# Side-chain replacements in a minibinder against a DNA repair methyltransferase

The target is methylated-DNA--[protein]-cysteine S-methyltransferase, which repairs alkylated DNA by transferring the alkyl group to one of its own cysteines. The site considered here combines its N-terminal region with a proline-containing loop and nearby helical residues.

Target sequence: MTPFQKQCYQALRQQVPRGKVITYAGLAKLIGHPNAYRAVGSAMNKNPFAPKVPCHRVVKSNGELGGFADDIKIKIKRLQREGVQVSNNRIVDFKNQVLEVS

Starting minibinder, 94 residues: MKIELEENKKLNSTAVSLSDDNGGGIEVIIVPPEKNSNSDVVELFLLEIDSKTGEMSFKEKEVSKKKADELMKKYSSTEEGLYKLLEELIKLLN

Computed backbone of the complex, before any changes:
């Protein structure tokens, strides 16, 4: 597990609370690597600590969940259990659900 | 405290977790080698989560696949067996 993966997982656990989501680019920015959104995607796909490290809270910039059908079903279930509404594989009210990183 | 064993078919991994009510605790995960890796080893990941702060600490080590498989086979699905399994996996990380 790389230092970059550890940064992603630590920030995700500590700074993206239950009931919120963050984008891949947002998480990359949060850990000080704003251009590394593809590497964040790889770190999420390799996450062996789900759901304790809540990779299900990381979504696309347009509010879509993404991924394969089986992964999406699990992701929807976890998000809904946390009070995040999902419709047509998109976050409902995305602007209010997403954490913005300045 | 609750002890569990869970398999992840996507990652082909097995996790043994000892958790408190606040989501803190300790977890050891057995992960197969990546492609082009030596098939005689697996990776052990140790995750510790502080119940009060949510702070995580990580440790990892490549270990013998045969040894990991033997520990998994030896210790039953019973709660007592899982405590022993977790203890033995942590010893391999040291």
């Amino acid at each position: 597990m790389t230092p970059f993966q550890k940064q992603c997982y630590q920030a995700l656990r500590q700074q993206v609370p239950r009931g919120k989501v963050i984008t891949y680019a947002g998480l990359a920015k949060l850990i000080g690597h704003p251009n590394a959104y593809r590497a964040v995607g790889s770190a999420m796909n390799k996450n062996p600590f789900a759901p304790k490290v809540p990779c299900h809270r990381v979504v696309k910039s347009n509010g879509e969940l993404g991924g394969f059908a089986d992964d999406i079903k699990i992701k929807i279930k976890r998000l809904q259990r946390e009070g995040v509404q999902v419709s047509n594989n998109r976050i409902v009210d995305f602007k209010n659900q997403v954490l913005e990183v300045s | 405290m609750k002890i569990e064993l869970e398999e992840n078919k996507k990652l082909n991994s097995t996790a043994v977790s000892l958790s408190d009510d606040n989501g803190g605790g300790i977890e050891v995960i057995i992960v197969p080698p990546e492609k082009n890796s030596n098939s005689d080893v697996v990776e052990l990941f140790l995750l510790e989560i502080d119940s009060k702060t949510g702070e995580m600490s990580f440790k990892e080590k490549e270990v013998s696949k045969k040894k990991a498989d033997e520990l998994m086979k030896k210790y039953s699905s019973t709660e007592e067996g899982l405590y022993k399994l977790l203890e033995e996996l942590i010893k391999l990380l040291n």

All effects on binding described here, like the structures, are computed and not measured. Each variant is made from, and compared with, the working design, meaning the best design up to that point.

## A binder loop and the face of the sheet

The first variant, L11T, alters a binder loop leucine that rests against target Pro48. The replacement is predicted to be harmless but brings no gain, so leucine stays. Threonine makes no steady target contact, which suggests that the leucine's packing contributes little in this setting.

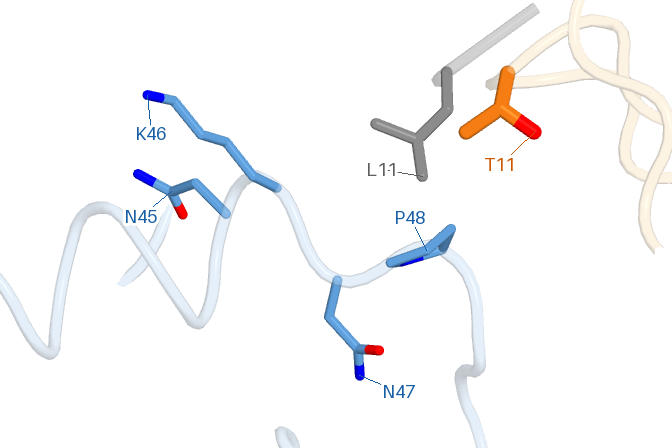
L11T near target Asn45, Lys46, Asn47 and Pro48, with the old side chain gray, the new one orange and target residues blue. The close-ups each come from a single predicted structure, whose polar contacts are dashed; the discussion ignores those that don't recur across predictions.

F45H/M56L changes two binder strands. Phe45, on strand 4, lies against target Pro48 and Phe49, while Met56, on strand 5, touches target Tyr9, Gln10, Arg13 and Val53. The pair is predicted to stabilize the complex and enters the working design. His45 retains only the Phe49 contact. Leu56 gives up Val53 but keeps the helix contacts, including a backbone hydrogen bond to Gln10, and binder Thr53 gains a backbone hydrogen bond to target Gln14. A better fit along the helix is plausible, although this variant cannot apportion the credit.

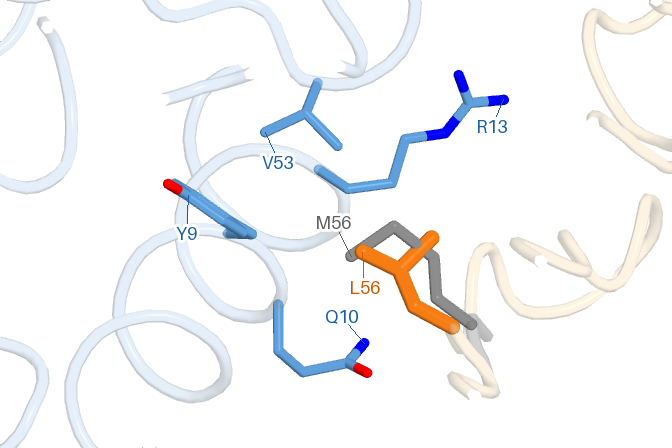
M56L beside target Tyr9, Gln10, Arg13 and Val53.

In E55S/F58D, both on strand 5, the outgoing glutamate only grazes target Gln10 and Gln14, whereas the phenylalanine sits among target Met1, Lys6, Tyr9 and Phe49. This variant is predicted to be very harmful, and the binder can no longer be placed reliably. A carboxylate in a largely nonpolar pocket is the likelier cause, but the two effects are not separated.

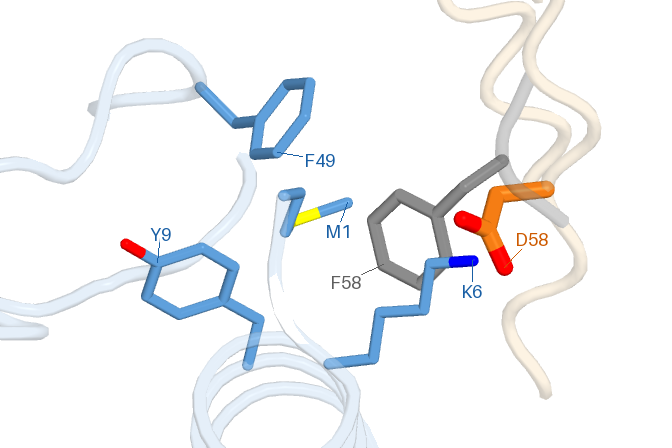
F58D among target Met1, Lys6, Tyr9 and Phe49.

F58M exchanges the ring in that same pocket for a flexible, nonpolar chain. It is predicted to destabilize the complex severely, leaving no dependable bound arrangement. Hydrophobicity alone seems insufficient, perhaps because target Tyr9 and Phe49 pack best against a flat aromatic partner.

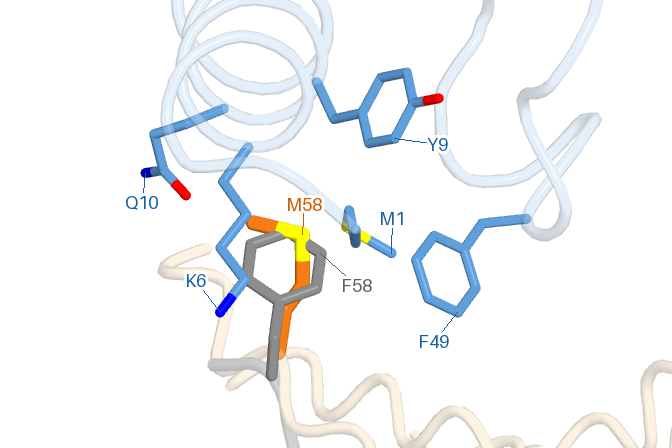
F58M with target Met1, Lys6, Tyr9, Gln10 and Phe49.

I49Y/F58I puts a branched side chain in the pocket and also replaces binder Ile49, which lies on strand 4 against target Arg13 and Lys52. The combination is predicted to be very harmful, and its contacts are uncertain. Isoleucine may fill the ring's space poorly, and tyrosine may add crowding of its own.

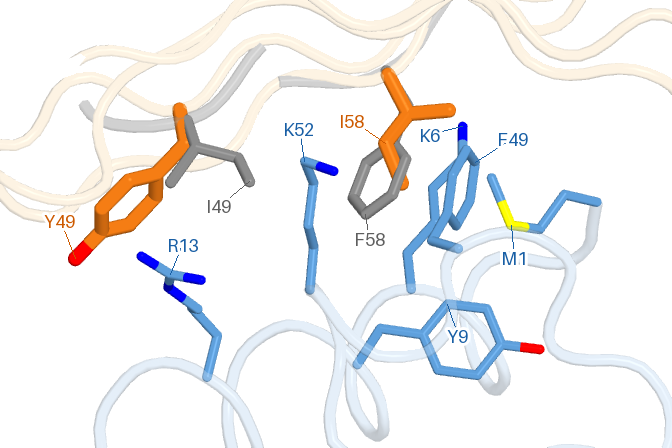
I49Y/F58I laid onto the working design's pose, with target Met1, Lys6, Tyr9, Arg13, Phe49 and Lys52.

## Contacts with charged target residues

Binder Lys10 reaches from a loop to form a salt bridge with target Asp71. K10T/I49K replaces both this lysine and the isoleucine beside target Arg13 and Lys52. A large destabilization is predicted, with no well-defined complex. The lost salt bridge and a new positive charge between two basic residues could each contribute.

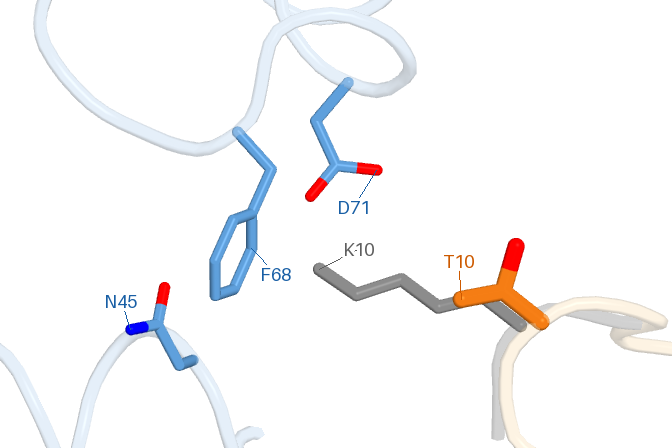
K10T laid onto the working design's pose, near target Asn45, Phe68 and Asp71.

I49E offers a negative charge where isoleucine touches target Arg13 and Lys52. Despite the apparent complementarity, it is predicted to be very harmful, and no trustworthy binding geometry emerges. Isoleucine probably packs against the hydrocarbon stems of these long side chains, a role that glutamate would fill poorly.

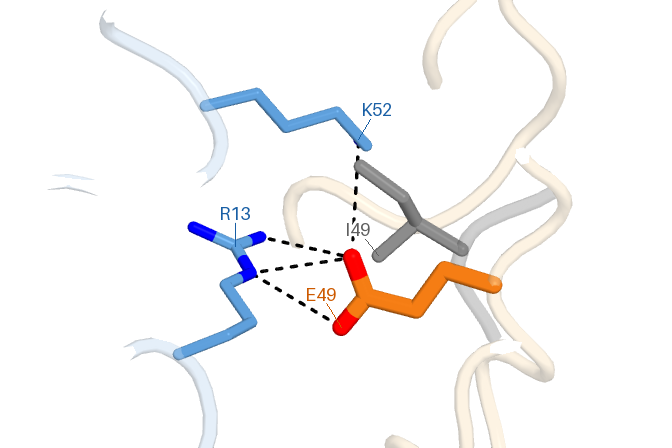
I49E next to target Arg13 and Lys52.

## The N-terminal region and outlying loop contacts

E34D/L56S shortens a binder loop glutamate that brushes target Lys46, along with the leucine lying against target Tyr9, Gln10 and Arg13. Together the replacements are predicted to destabilize the complex greatly, and the binder's position becomes uncertain. Since Glu34 is so peripheral, lost packing at position 56 is the more plausible explanation, though it is not isolated.

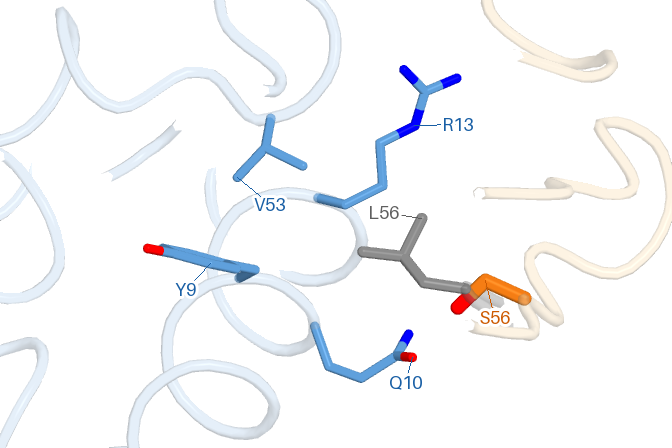
L56S superimposed on the working design's pose, beside target Tyr9, Gln10, Arg13 and Val53.

L56M returns that same helix-facing leucine to methionine while keeping binder His45. The reversal is predicted to be harmful. Methionine regains target Val53, but its backbone hydrogen bond to Gln10 disappears, as does the one between binder Thr53 and target Gln14. This supports a benefit from leucine itself, possibly because it seats the neighboring backbone better against the helix.

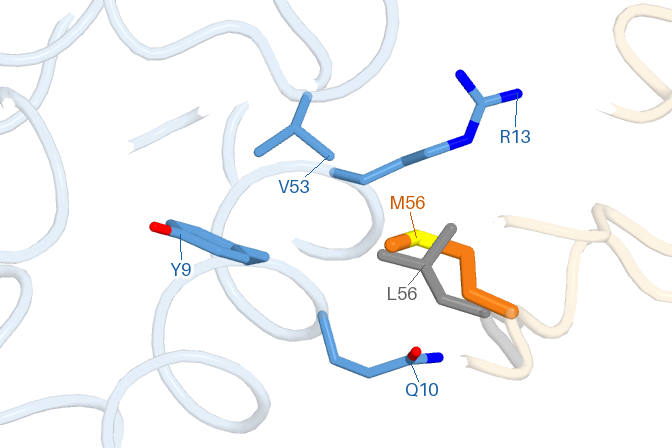
L56M with target Tyr9, Gln10, Arg13 and Val53.

K10W substitutes a bulky, neutral ring system for the binder lysine paired with target Asp71. It is predicted to be very harmful, and the model settles on no reliable arrangement. Tryptophan cannot form the salt bridge and may also be too large for this loop position.

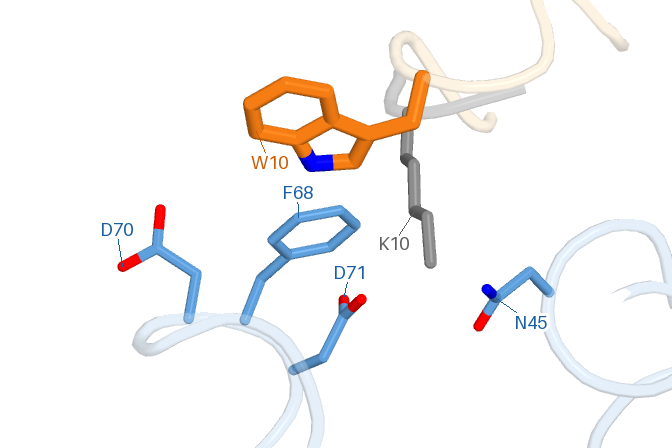
K10W near target Asn45, Phe68, Asp70 and Asp71.

With F58R, arginine takes the place of the ring enclosed by target Met1, Lys6, Tyr9 and Phe49. The replacement is predicted to destabilize the complex strongly, and its new contacts cannot be assigned. Although the guanidinium group is flat, its charge is probably unwelcome amid nonpolar surfaces and close to Lys6.

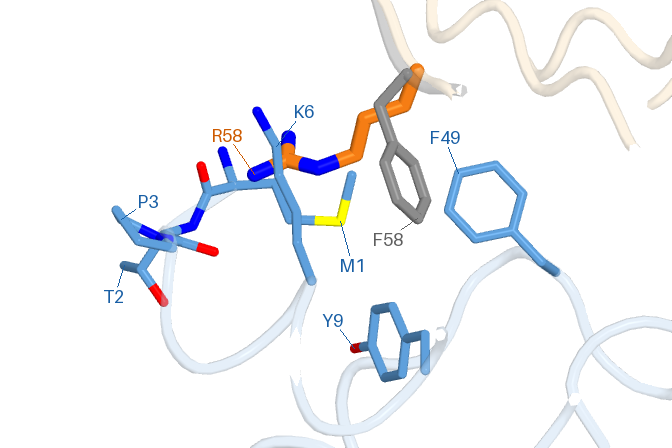
F58R laid onto the working design's pose, among target Met1, Thr2, Pro3, Lys6, Tyr9 and Phe49.

L56Y enlarges the binder side chain that meets target Tyr9, Gln10 and Arg13. This variant is predicted to be harmful and yields no secure placement. The ring may hold strand 5 away from the helix, consistent with a preference for a compact aliphatic residue.

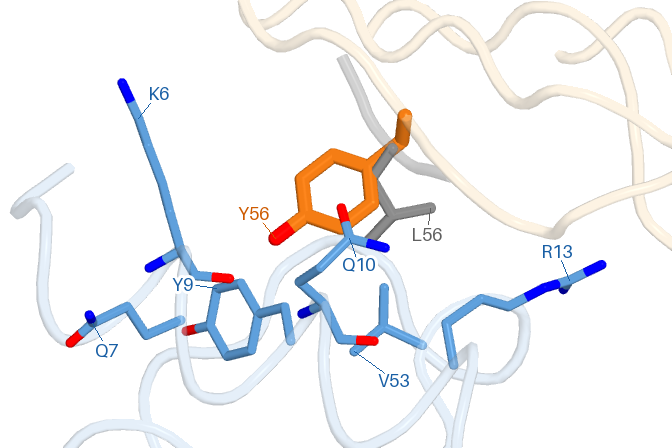
L56Y superimposed on the working design's pose, with target Lys6, Gln7, Tyr9, Gln10, Arg13 and Val53.

E55K/E60M removes two acidic residues from strand 5. Glu55 is in marginal contact with target Gln10 and Gln14, while Glu60 lies against target Met1 and hydrogen bonds to its backbone. The pair is predicted to destabilize the complex, leaving the binding mode unresolved. Methionine cannot reproduce glutamate's hydrogen bonding, which may matter, though an added lysine near a basic helix could also be responsible.

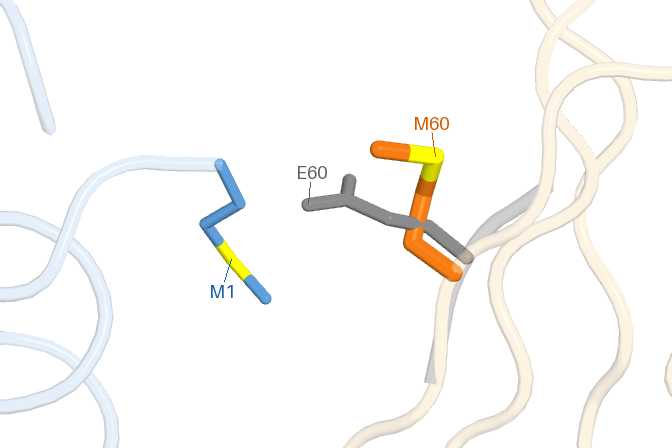
E60M beside target Met1.

## Around the proline-containing loop

I29S/F58Y replaces binder Ile29, which packs from strand 3 against target Pro48 and Phe49, and adds a hydroxyl to the ring touching target Met1, Lys6, Tyr9 and Phe49. The variant is predicted to be very harmful, with no convincing bound structure. Either new hydroxyl could be costly to bury, so tyrosine alone cannot be blamed.

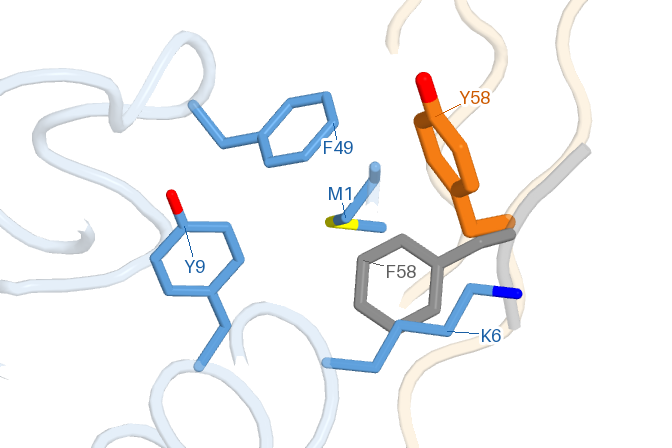
F58Y among target Met1, Lys6, Tyr9 and Phe49.

I29A trims the same isoleucine, facing target Pro48 and Phe49, to a methyl group. It is predicted to stabilize the complex greatly and is carried forward. Alanine itself only grazes Pro48, but packing appears elsewhere: binder Lys10, Leu11 and Glu27 now meet target Asn45, Lys46 and Phe49, respectively. The larger side chain may have acted as a wedge, keeping the surrounding surfaces apart.

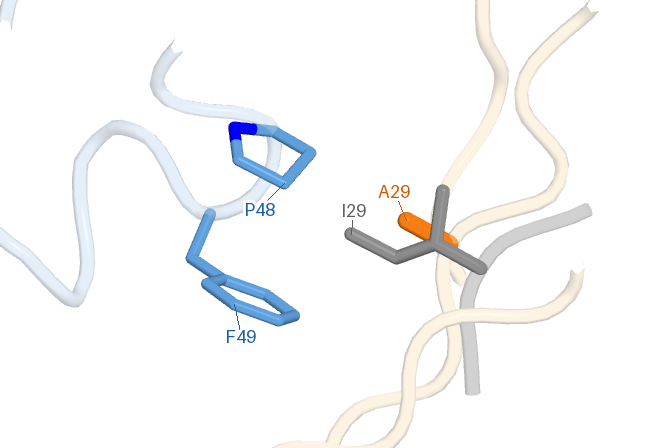
I29A facing target Pro48 and Phe49.

In the new working design, binder Glu6 on strand 1 forms a salt bridge with target Arg78, and E6I makes this position nonpolar. The replacement is predicted to be helpful and is retained. Ile6 makes only light contact with target Ala50, Pro51 and Arg78. Meanwhile, target Lys52 gains a backbone hydrogen bond with binder Leu18 and packing from binder Glu27 and Leu47. The local contacts do not explain the gain, which may come from the sheet settling around Lys52.

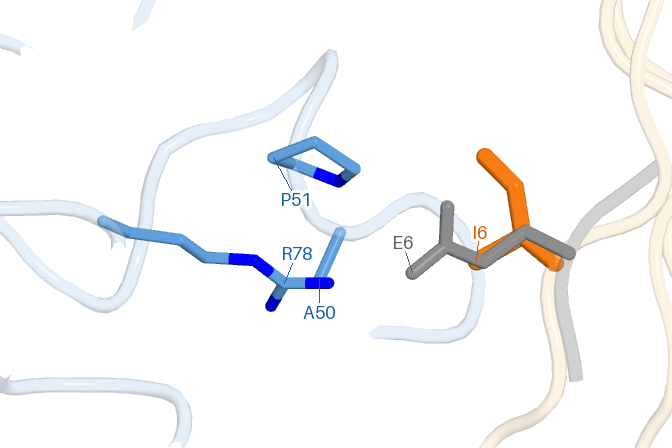
E6I near target Ala50, Pro51 and Arg78.

I26L shifts the branch point of a strand 3 side chain that scarcely reaches target Lys52. It is predicted to be harmless, without benefit, and isoleucine is kept. Leucine is equally peripheral, which probably explains the indifference.

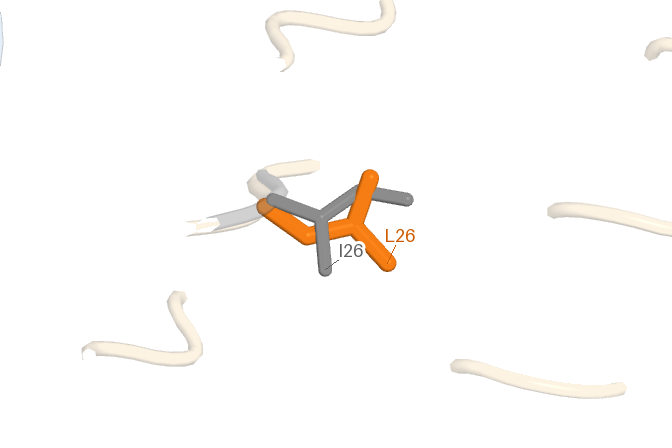
I26L, with no target residue close enough to be drawn.

## The interface as a whole

The best design carries E6I/I29A/F45H/M56L and is predicted to form a far more stable complex than the starting design, with a confidently modelled interface.

Its sequence: MKIELIENKKLNSTAVSLSDDNGGGIEVAIVPPEKNSNSDVVELHLLEIDSKTGELSFKEKEVSKKKADELMKKYSSTEEGLYKLLEELIKLLN

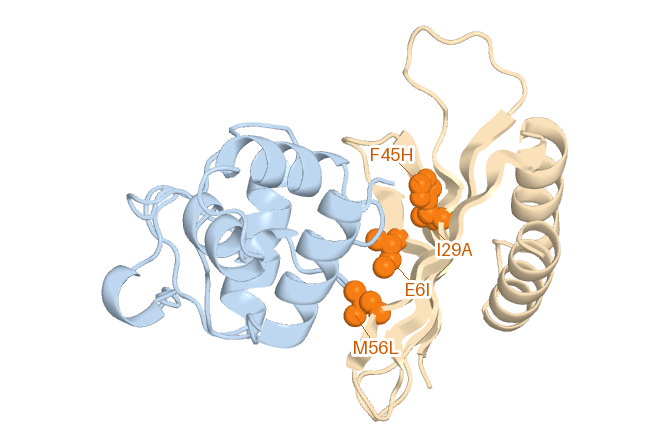
The whole final complex, with the target pale blue, the binder pale orange and side chains that differ from the start as orange spheres.

The predictions favor a binder that presents closely fitted nonpolar side chains from its sheet. Position 58 calls for phenylalanine among target Met1, Lys6, Tyr9 and Phe49, since every variant that replaces it fares far worse. Position 56 does best with leucine against the target helix, supported by backbone hydrogen bonding. Position 49 prefers isoleucine, even though its target neighbors Arg13 and Lys52 are charged. Opposite target Pro48, position 29 favors the small, nonpolar alanine.

Around this core, the predictions favor keeping binder Lys10 paired with target Asp71 and, less certainly, binder Glu60 against target Met1. Isoleucine is preferred to glutamate at binder position 6, so not every salt bridge is worth preserving. Binder His45 is compatible with the target loop, although its own contribution is untested, and positions 11 and 26 tolerate the replacements tried. The changes to avoid are charge at binder positions 49 and 58, loss of the ring at 58, a flexible or bulky substitute at 56, tryptophan at 10 and excess bulk at 29.